User: The target is the MmcQ protein from Eubacteriales. What is its binding site like, and how does the 66-residue starting minibinder sit on it?

Target sequence: MNRKQVLDYIREEYGILPDYPFLKSPEHAVFRHKRSRKWFGLLLKVPGSKFGLSQDPPVDVLNVKCDPELISVLRSQPGIYSAYHMNRNHWISILLDGTVATKEVKQLLHASYHLTS

Starting binder sequence: SALDNFFAYLVRQYGSEEDPDEIFDGIREEAENAISLFLGDDLTEDEKRRAKREVRRRARAFIAAR

Here is the predicted structure of the unmutated complex.
């Protein structure tokens, strides 16, 4: 699942459009609940070296909120890392290059949506 | 300052809620989750802790002044 597919899925599934609050990083997209305004997802472009990749071209990443008890298990999977730029006790980073199966990305995003409601 | 701008942004996001507990919780939680995205990655853990505490203090003052 890639960045465009995530944007489309969130719009189609939840009716949510992204906010772009970061002047210095205009491609960083925030997904908020309509009423509470709380974040349930963040799309980032991150240097690949931050995730142990051998080159430094930017990669697309989705940050989602997780049950803290599941984070260590989730991080053991390829393409799932400690959250970049966010509270690592409650958030993970998902690499959006196909390493994580589309079904699992949707499950993690759905869990984040309900945890933050 | 960067903290002043961040707090103004948080008030824009949450400050119109009717329930003051919703205002405080929204501001507190977003600062807890995302302060590095707004203030920069080069803050020490102690600096982050102080900034989060100041955000909470300002949130309470904002609510009290309503």
């Amino acid at each position: 699942m890639n960045r465009k597919q995530v944007l489309d899925y969130i719009r189609e599934e939840y009716g949510i459009l992204p906010d772009y609050p970061f002047l210095k990083s205009p491609e960083h997209a925030v997904f908020r609940h309509k009423r509470s305004r709380k974040w349930f997802g963040l799309l980032l472009k991150v240097p690949g070296s931050k995730f142990g990749l051998s080159q430094d071209p930017p990669v697309d990443v989705l940050n989602v909120k997780c049950d803290p008890e599941l984070i260590s298990v989730l991080r053991s999977q390829p393409g799932i890392y400690s959250a970049y730029h966010m509270n690592r006790n409650h958030w993970i980073s998902i690499l959006l290059d196909g390493t994580v199966a589309t079904k699992e990305v949707k499950q993690l995003l759905h869990a984040s949506y309900h945890l933050t409601s | 300052s960067a903290l002043d701008n961040f707090f103004a942004y948080l008030v824009r996001q949450y400050g119109s809620e009717e329930d003051p507990d919703e205002i405080f919780d929204g501001i507190r939680e977003e600062a807890e989750n995302a302060i590095s995205l707004f203030l920069g990655d080069d803050l020490t853990e102690d600096e982050k802790r102080r900034a989060k505490r100041e955000v909470r203090r300002r949130a309470r003052a904002f609510i009290a002044a309503r």

Reply: The site spans strands and loops, mixing the target's Phe22, Trp39, His85, Met86 and Trp91 with its positively charged Arg32, Arg37, Lys38 and Lys65. The binder's first helix lies by the arginines, while its second offers acidic side chains to the positive charges and nonpolar ones to the rings. All structures and binding effects here come from computational prediction, not from experiments.

User: What happens with Glu30Asp and Leu37Tyr, both in the binder's second helix?

Reply: Predicted affinity falls. Glu30 forms a salt bridge with target Arg32 and a hydrogen bond to target Trp39, while Leu37 rests against the target's Phe22, Trp39 and His85. The mutant has no reliable placement. A shorter acid may not reach its partners, but the two effects cannot be separated.

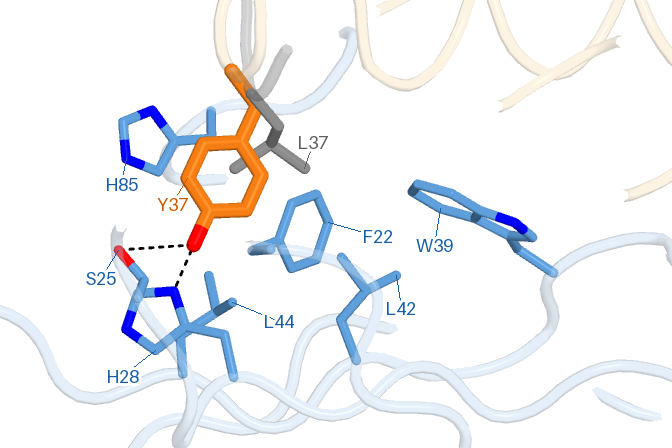
Leu37Tyr near target Phe22, Trp39 and His85, with the old side chain gray, the new one orange and target residues blue. Each close-up shows one of several predicted models, with close polar atoms joined by dashes; the text goes by what most predictions agree on, which may be fewer bonds.

User: And Asp25Trp, earlier in that helix?

Reply: It is predicted to be harmful. Asp25 pairs with the charge of target Lys38, which a bulky, neutral tryptophan cannot do. That may explain the loss, though the mutant's position is uncertain.

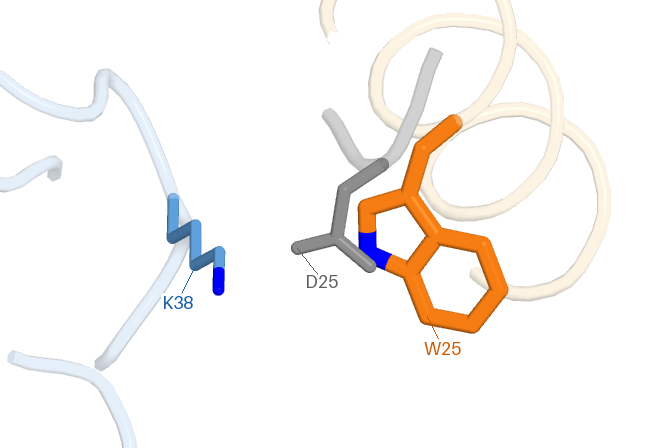
Asp25Trp beside target Lys38.

User: How about Glu29Met with Leu37Phe?

Reply: Predicted binding is weaker. Glu29, in the binder's second helix, makes salt bridges with target Lys38 and Lys65. Methionine removes that charge while phenylalanine enlarges a nonpolar contact. With no trustworthy bound structure, this mutant alone cannot show which matters.

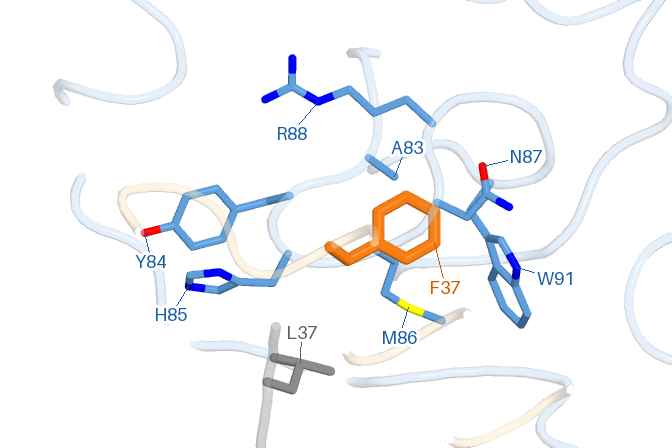
Leu37Phe near target Tyr84, His85 and Met86, with the mutant overlaid on the earlier pose.

User: What if Glu29Met comes with Glu30Ile?

Reply: Predicted affinity falls sharply, and no dependable complex emerges. The acids facing target Arg32, Lys38 and Lys65 both become nonpolar, plausibly leaving those charges without close partners.

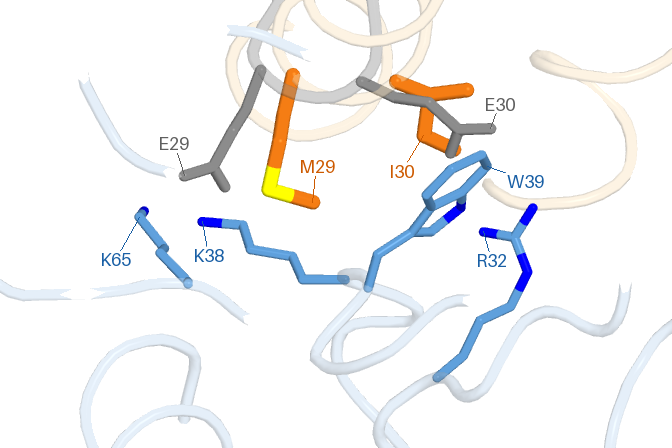
Glu29Met and Glu30Ile overlaid on the earlier pose, near target Arg32, Lys38, Trp39 and Lys65.

User: What do Tyr14Ser and Leu37Tyr do together?

Reply: Predicted affinity decreases, so the start remains the running best. Tyr14, in the binder's first helix, lies against target Arg37 and hydrogen-bonds to its backbone and to target Arg32. Serine may be too short for this, but the mutant's placement is unclear and Leu37Tyr could also be responsible.

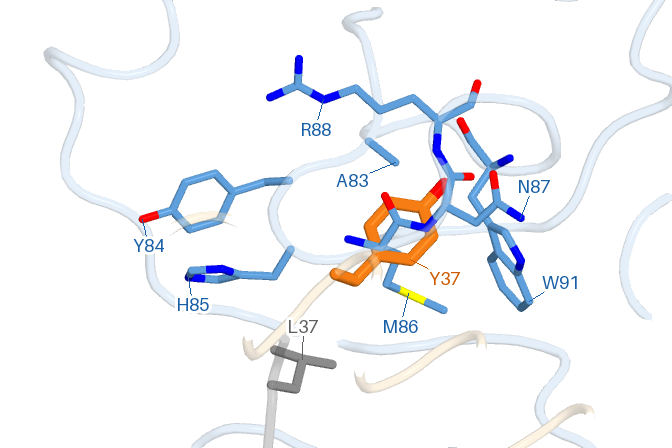
Leu37Tyr overlaid on the earlier pose, near target Tyr84, His85 and Met86.

User: And Leu37Phe alone?

Reply: Predicted affinity rises, and this becomes the running best. Phenylalanine keeps leucine's contacts with target Phe22 and His85, gives up Trp39, and reaches the target's His28, Leu42 and Leu44. The larger ring seems to fill this nonpolar region better, although binder Asn33 loses its contact and hydrogen bond with target Trp91. This also points to Glu29Met as the liability when the two edits are paired.

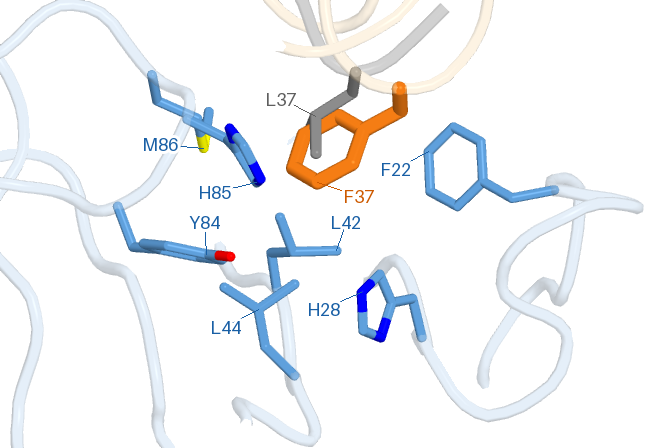
Leu37Phe among target Phe22, His28, Leu42, Leu44 and His85.

User: With Phe37 kept, what about Asn33Leu plus Ser36Leu?

Reply: The pair is predicted to be very harmful. In the binder's second helix, Asn33 touches target Trp39 and Met86, and Ser36 touches target His85. Two leucines may crowd that surface, but the mutant cannot be placed well enough to tell.

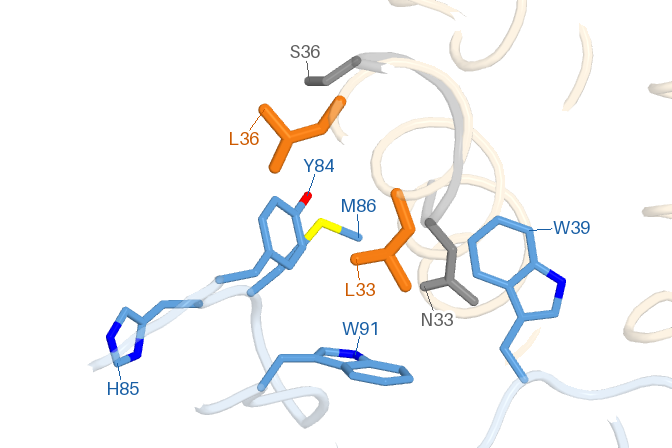
Asn33Leu and Ser36Leu near target Trp39, His85 and Met86.

User: How does Asn33Gln fare?

Reply: Predicted binding is much weaker. Glutamine still touches target Trp39 and Met86 and adds Trp91. Binder Phe37 also reaches target Met86, and Asp41, in a binder loop, gains a hydrogen bond to target His85. These contacts do not explain the loss.

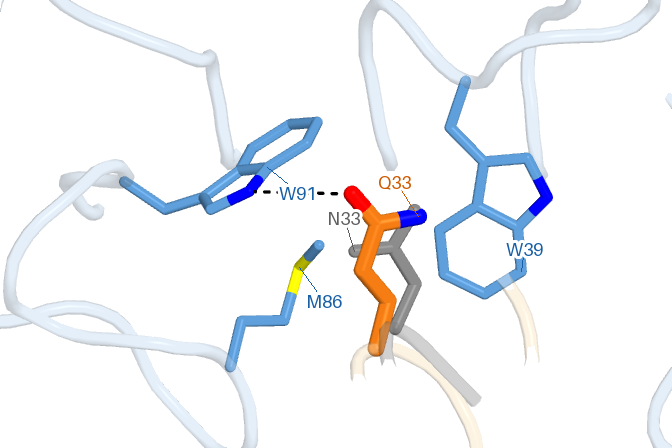
Asn33Gln beside target Trp39, Met86 and Trp91.

User: What about Phe38Tyr, late in the second helix?

Reply: It is predicted to be helpful, and joins Phe37 in the running best. Either ring lies against target Phe22, and the new hydroxyl shows no hydrogen bond to the target. However, binder Ala34 now meets target Phe22 and binder Phe37 meets target Met86, suggesting that the helix settles more snugly.

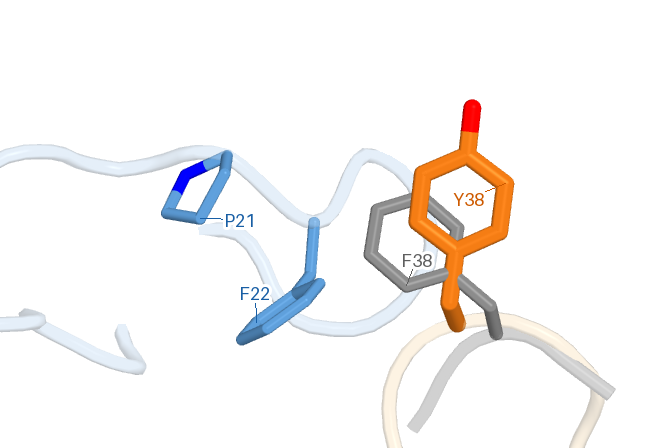
Phe38Tyr beside target Pro21 and Phe22.

User: What does Asn33Val do on that background?

Reply: Predicted affinity decreases greatly. Asparagine sits against target Trp39 and Met86, whereas the valine mutant finds no convincing arrangement. Valine is nonpolar and branches close to the backbone, so either its shape or its chemistry may be a poor fit.

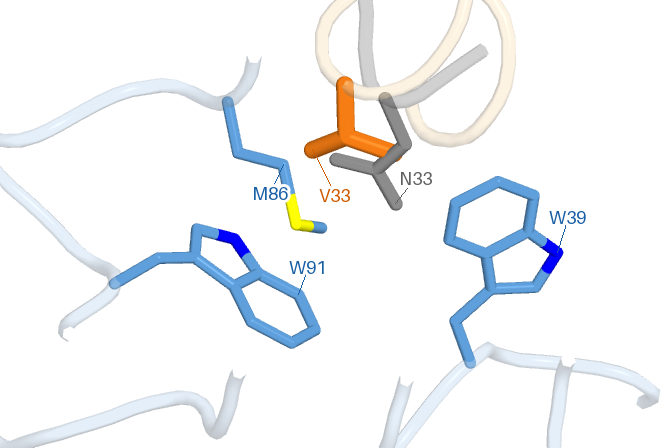
Asn33Val near target Trp39, Met86 and Trp91.

User: And Phe37Ile?

Reply: Predicted binding is far weaker. Isoleucine retains target Phe22 and His85 but loses His28, Leu42, Leu44 and Met86. Binder Glu32 also loses its hydrogen bond to target Asn87. As with the original leucine, being nonpolar apparently does not make up for a shorter reach.

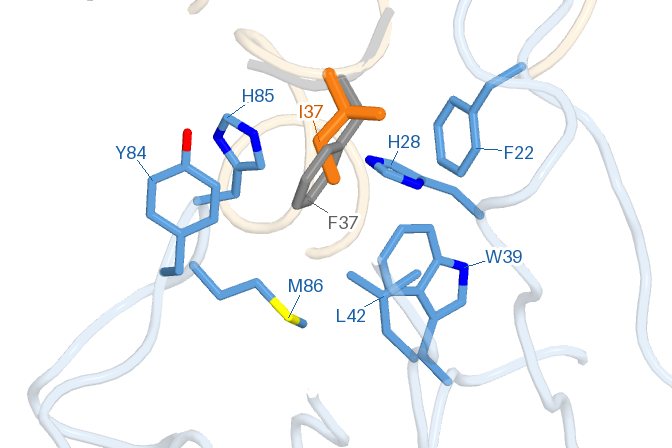
Phe37Ile among target Phe22, His28, Leu42, His85 and Met86.

User: What comes of Tyr9Pro with Glu29Gln?

Reply: Predicted affinity falls steeply. Binder Tyr9 rests on target Pro21 and hydrogen-bonds to target Arg32. Proline removes those groups and may distort the first helix, while glutamine cannot form Glu29's salt bridges with target Lys38 and Lys65. The bound structure is uncertain, and either edit could contribute.

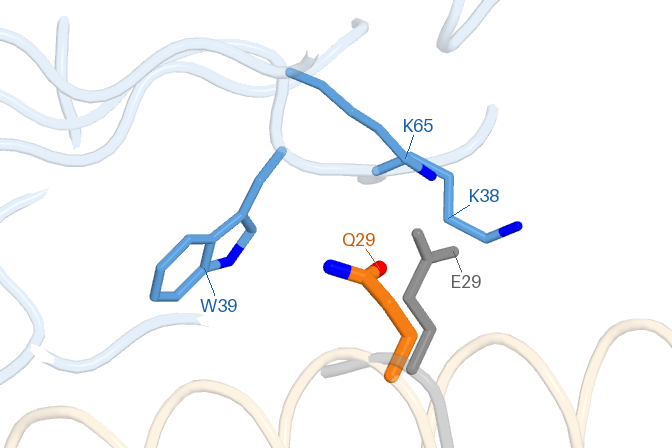
Glu29Gln overlaid on the earlier pose, near target Lys38, Trp39 and Lys65.

User: How about Asn33Asp?

Reply: It is predicted to be strongly harmful. Aspartate trades contact with target Trp39 and Met86 for a salt bridge to Lys65 and a hydrogen bond to Trp91. Binder Tyr38 gains contact with target Trp39, and binder Asp41 a hydrogen bond to target His85, but binder Glu32 loses its hydrogen bond to target Asn87 and binder Ala34 leaves target Phe22. Taken with glutamine and valine, this suggests the position favors asparagine's particular combination of short length, polarity and no charge.

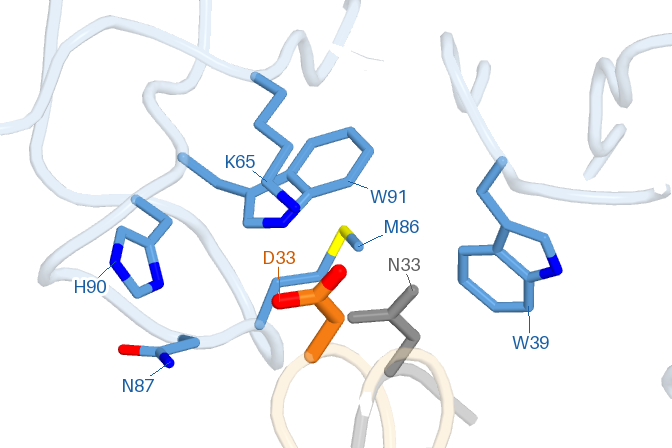
Asn33Asp among target Trp39, Lys65, Met86 and Trp91.

User: What happens with Tyr14His and Ala51Ile?

Reply: Predicted affinity increases, and both edits enter the running best. Histidine stays against target Arg37, but its hydrogen bond goes to the backbone of target Ser36 instead of Arg37. It leaves target Lys38, as does binder Glu29, while binder Phe37 gains target Trp39. Position 51, in the binder's third helix, makes no lasting target contact before or after, though it might affect the fold. Neither edit can be credited alone.

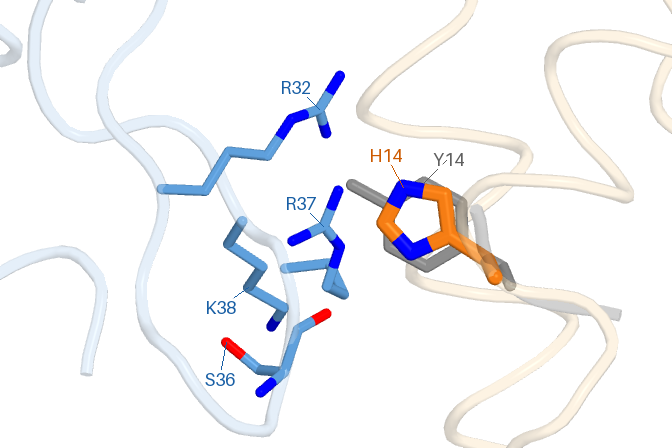
Tyr14His near target Arg32, Ser36, Arg37 and Lys38.

User: And His14Glu?

Reply: Predicted binding is much weaker. Histidine engages target Ser36 and Arg37, whereas the mutant has no well-defined position. An acid might seem suited to this positive loop, but a ring that can both pack and hydrogen-bond may matter more than charge.

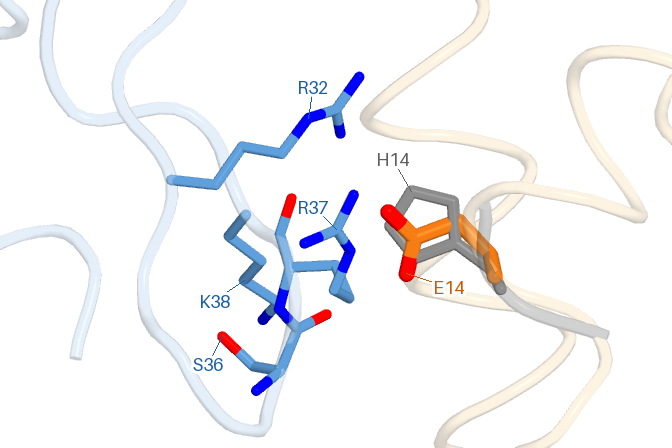
His14Glu overlaid on the earlier pose, near target Arg32, Ser36, Arg37 and Lys38.

User: What does Tyr9Gln do?

Reply: Predicted affinity decreases. Glutamine only grazes target Pro21 and lacks tyrosine's hydrogen bond to target Arg32. Binder Glu30 also loses its hydrogen bond to target Trp39, and binder Ala34 its contact with target Phe22, so the tyrosine may help seat both helices.

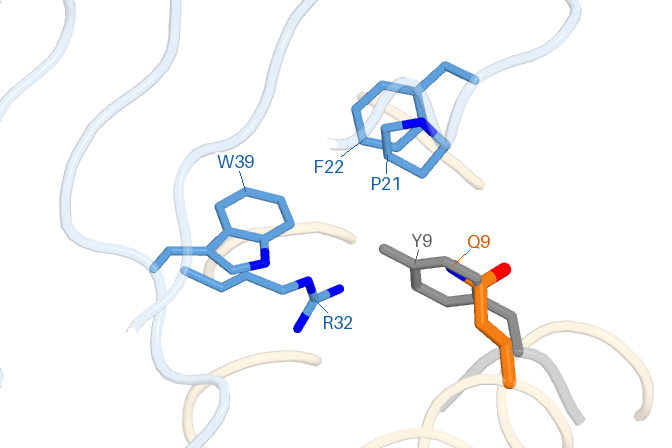
Tyr9Gln near target Pro21, Phe22, Arg32 and Trp39.

User: Which design is best overall?

Reply: The one carrying Tyr14His, Leu37Phe, Phe38Tyr and Ala51Ile. Its predicted binding is much stronger than the start's, and its interface is modelled with confidence.

Its sequence: SALDNFFAYLVRQHGSEEDPDEIFDGIREEAENAISFYLGDDLTEDEKRRIKREVRRRARAFIAAR

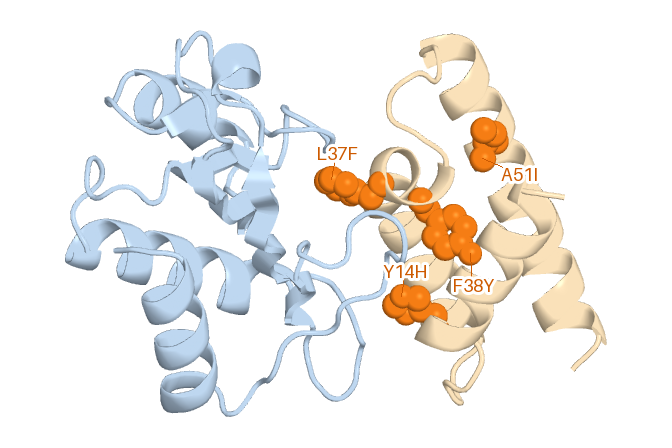
The whole final complex, with the target pale blue, the binder pale orange and side chains that differ from the start as orange spheres.

User: So what does this target want from a binder?

Reply: The predictions favor an aromatic center bordered by polar and acidic groups. Binder position 37 does best with phenylalanine, which reaches target Leu42 and Leu44 where leucine and isoleucine fall short. Beside it, position 38 favors tyrosine against target Phe22. Binder Glu29 and Glu30 complement target Lys65 and Arg32, although the evidence for them comes from paired edits. On the first helix, the predictions favor Tyr9 against target Pro21 and Arg32, and a polar ring at 14 beside target Arg37, with histidine assessed only alongside Ile51.

They also favor keeping binder Asn33 against target Trp39 and Met86, since even close relatives do far worse despite making new contacts. They disfavor stripping charge from the binder's second helix, tryptophan at 25, glutamate at 14, and giving up the rings at 9 or 37.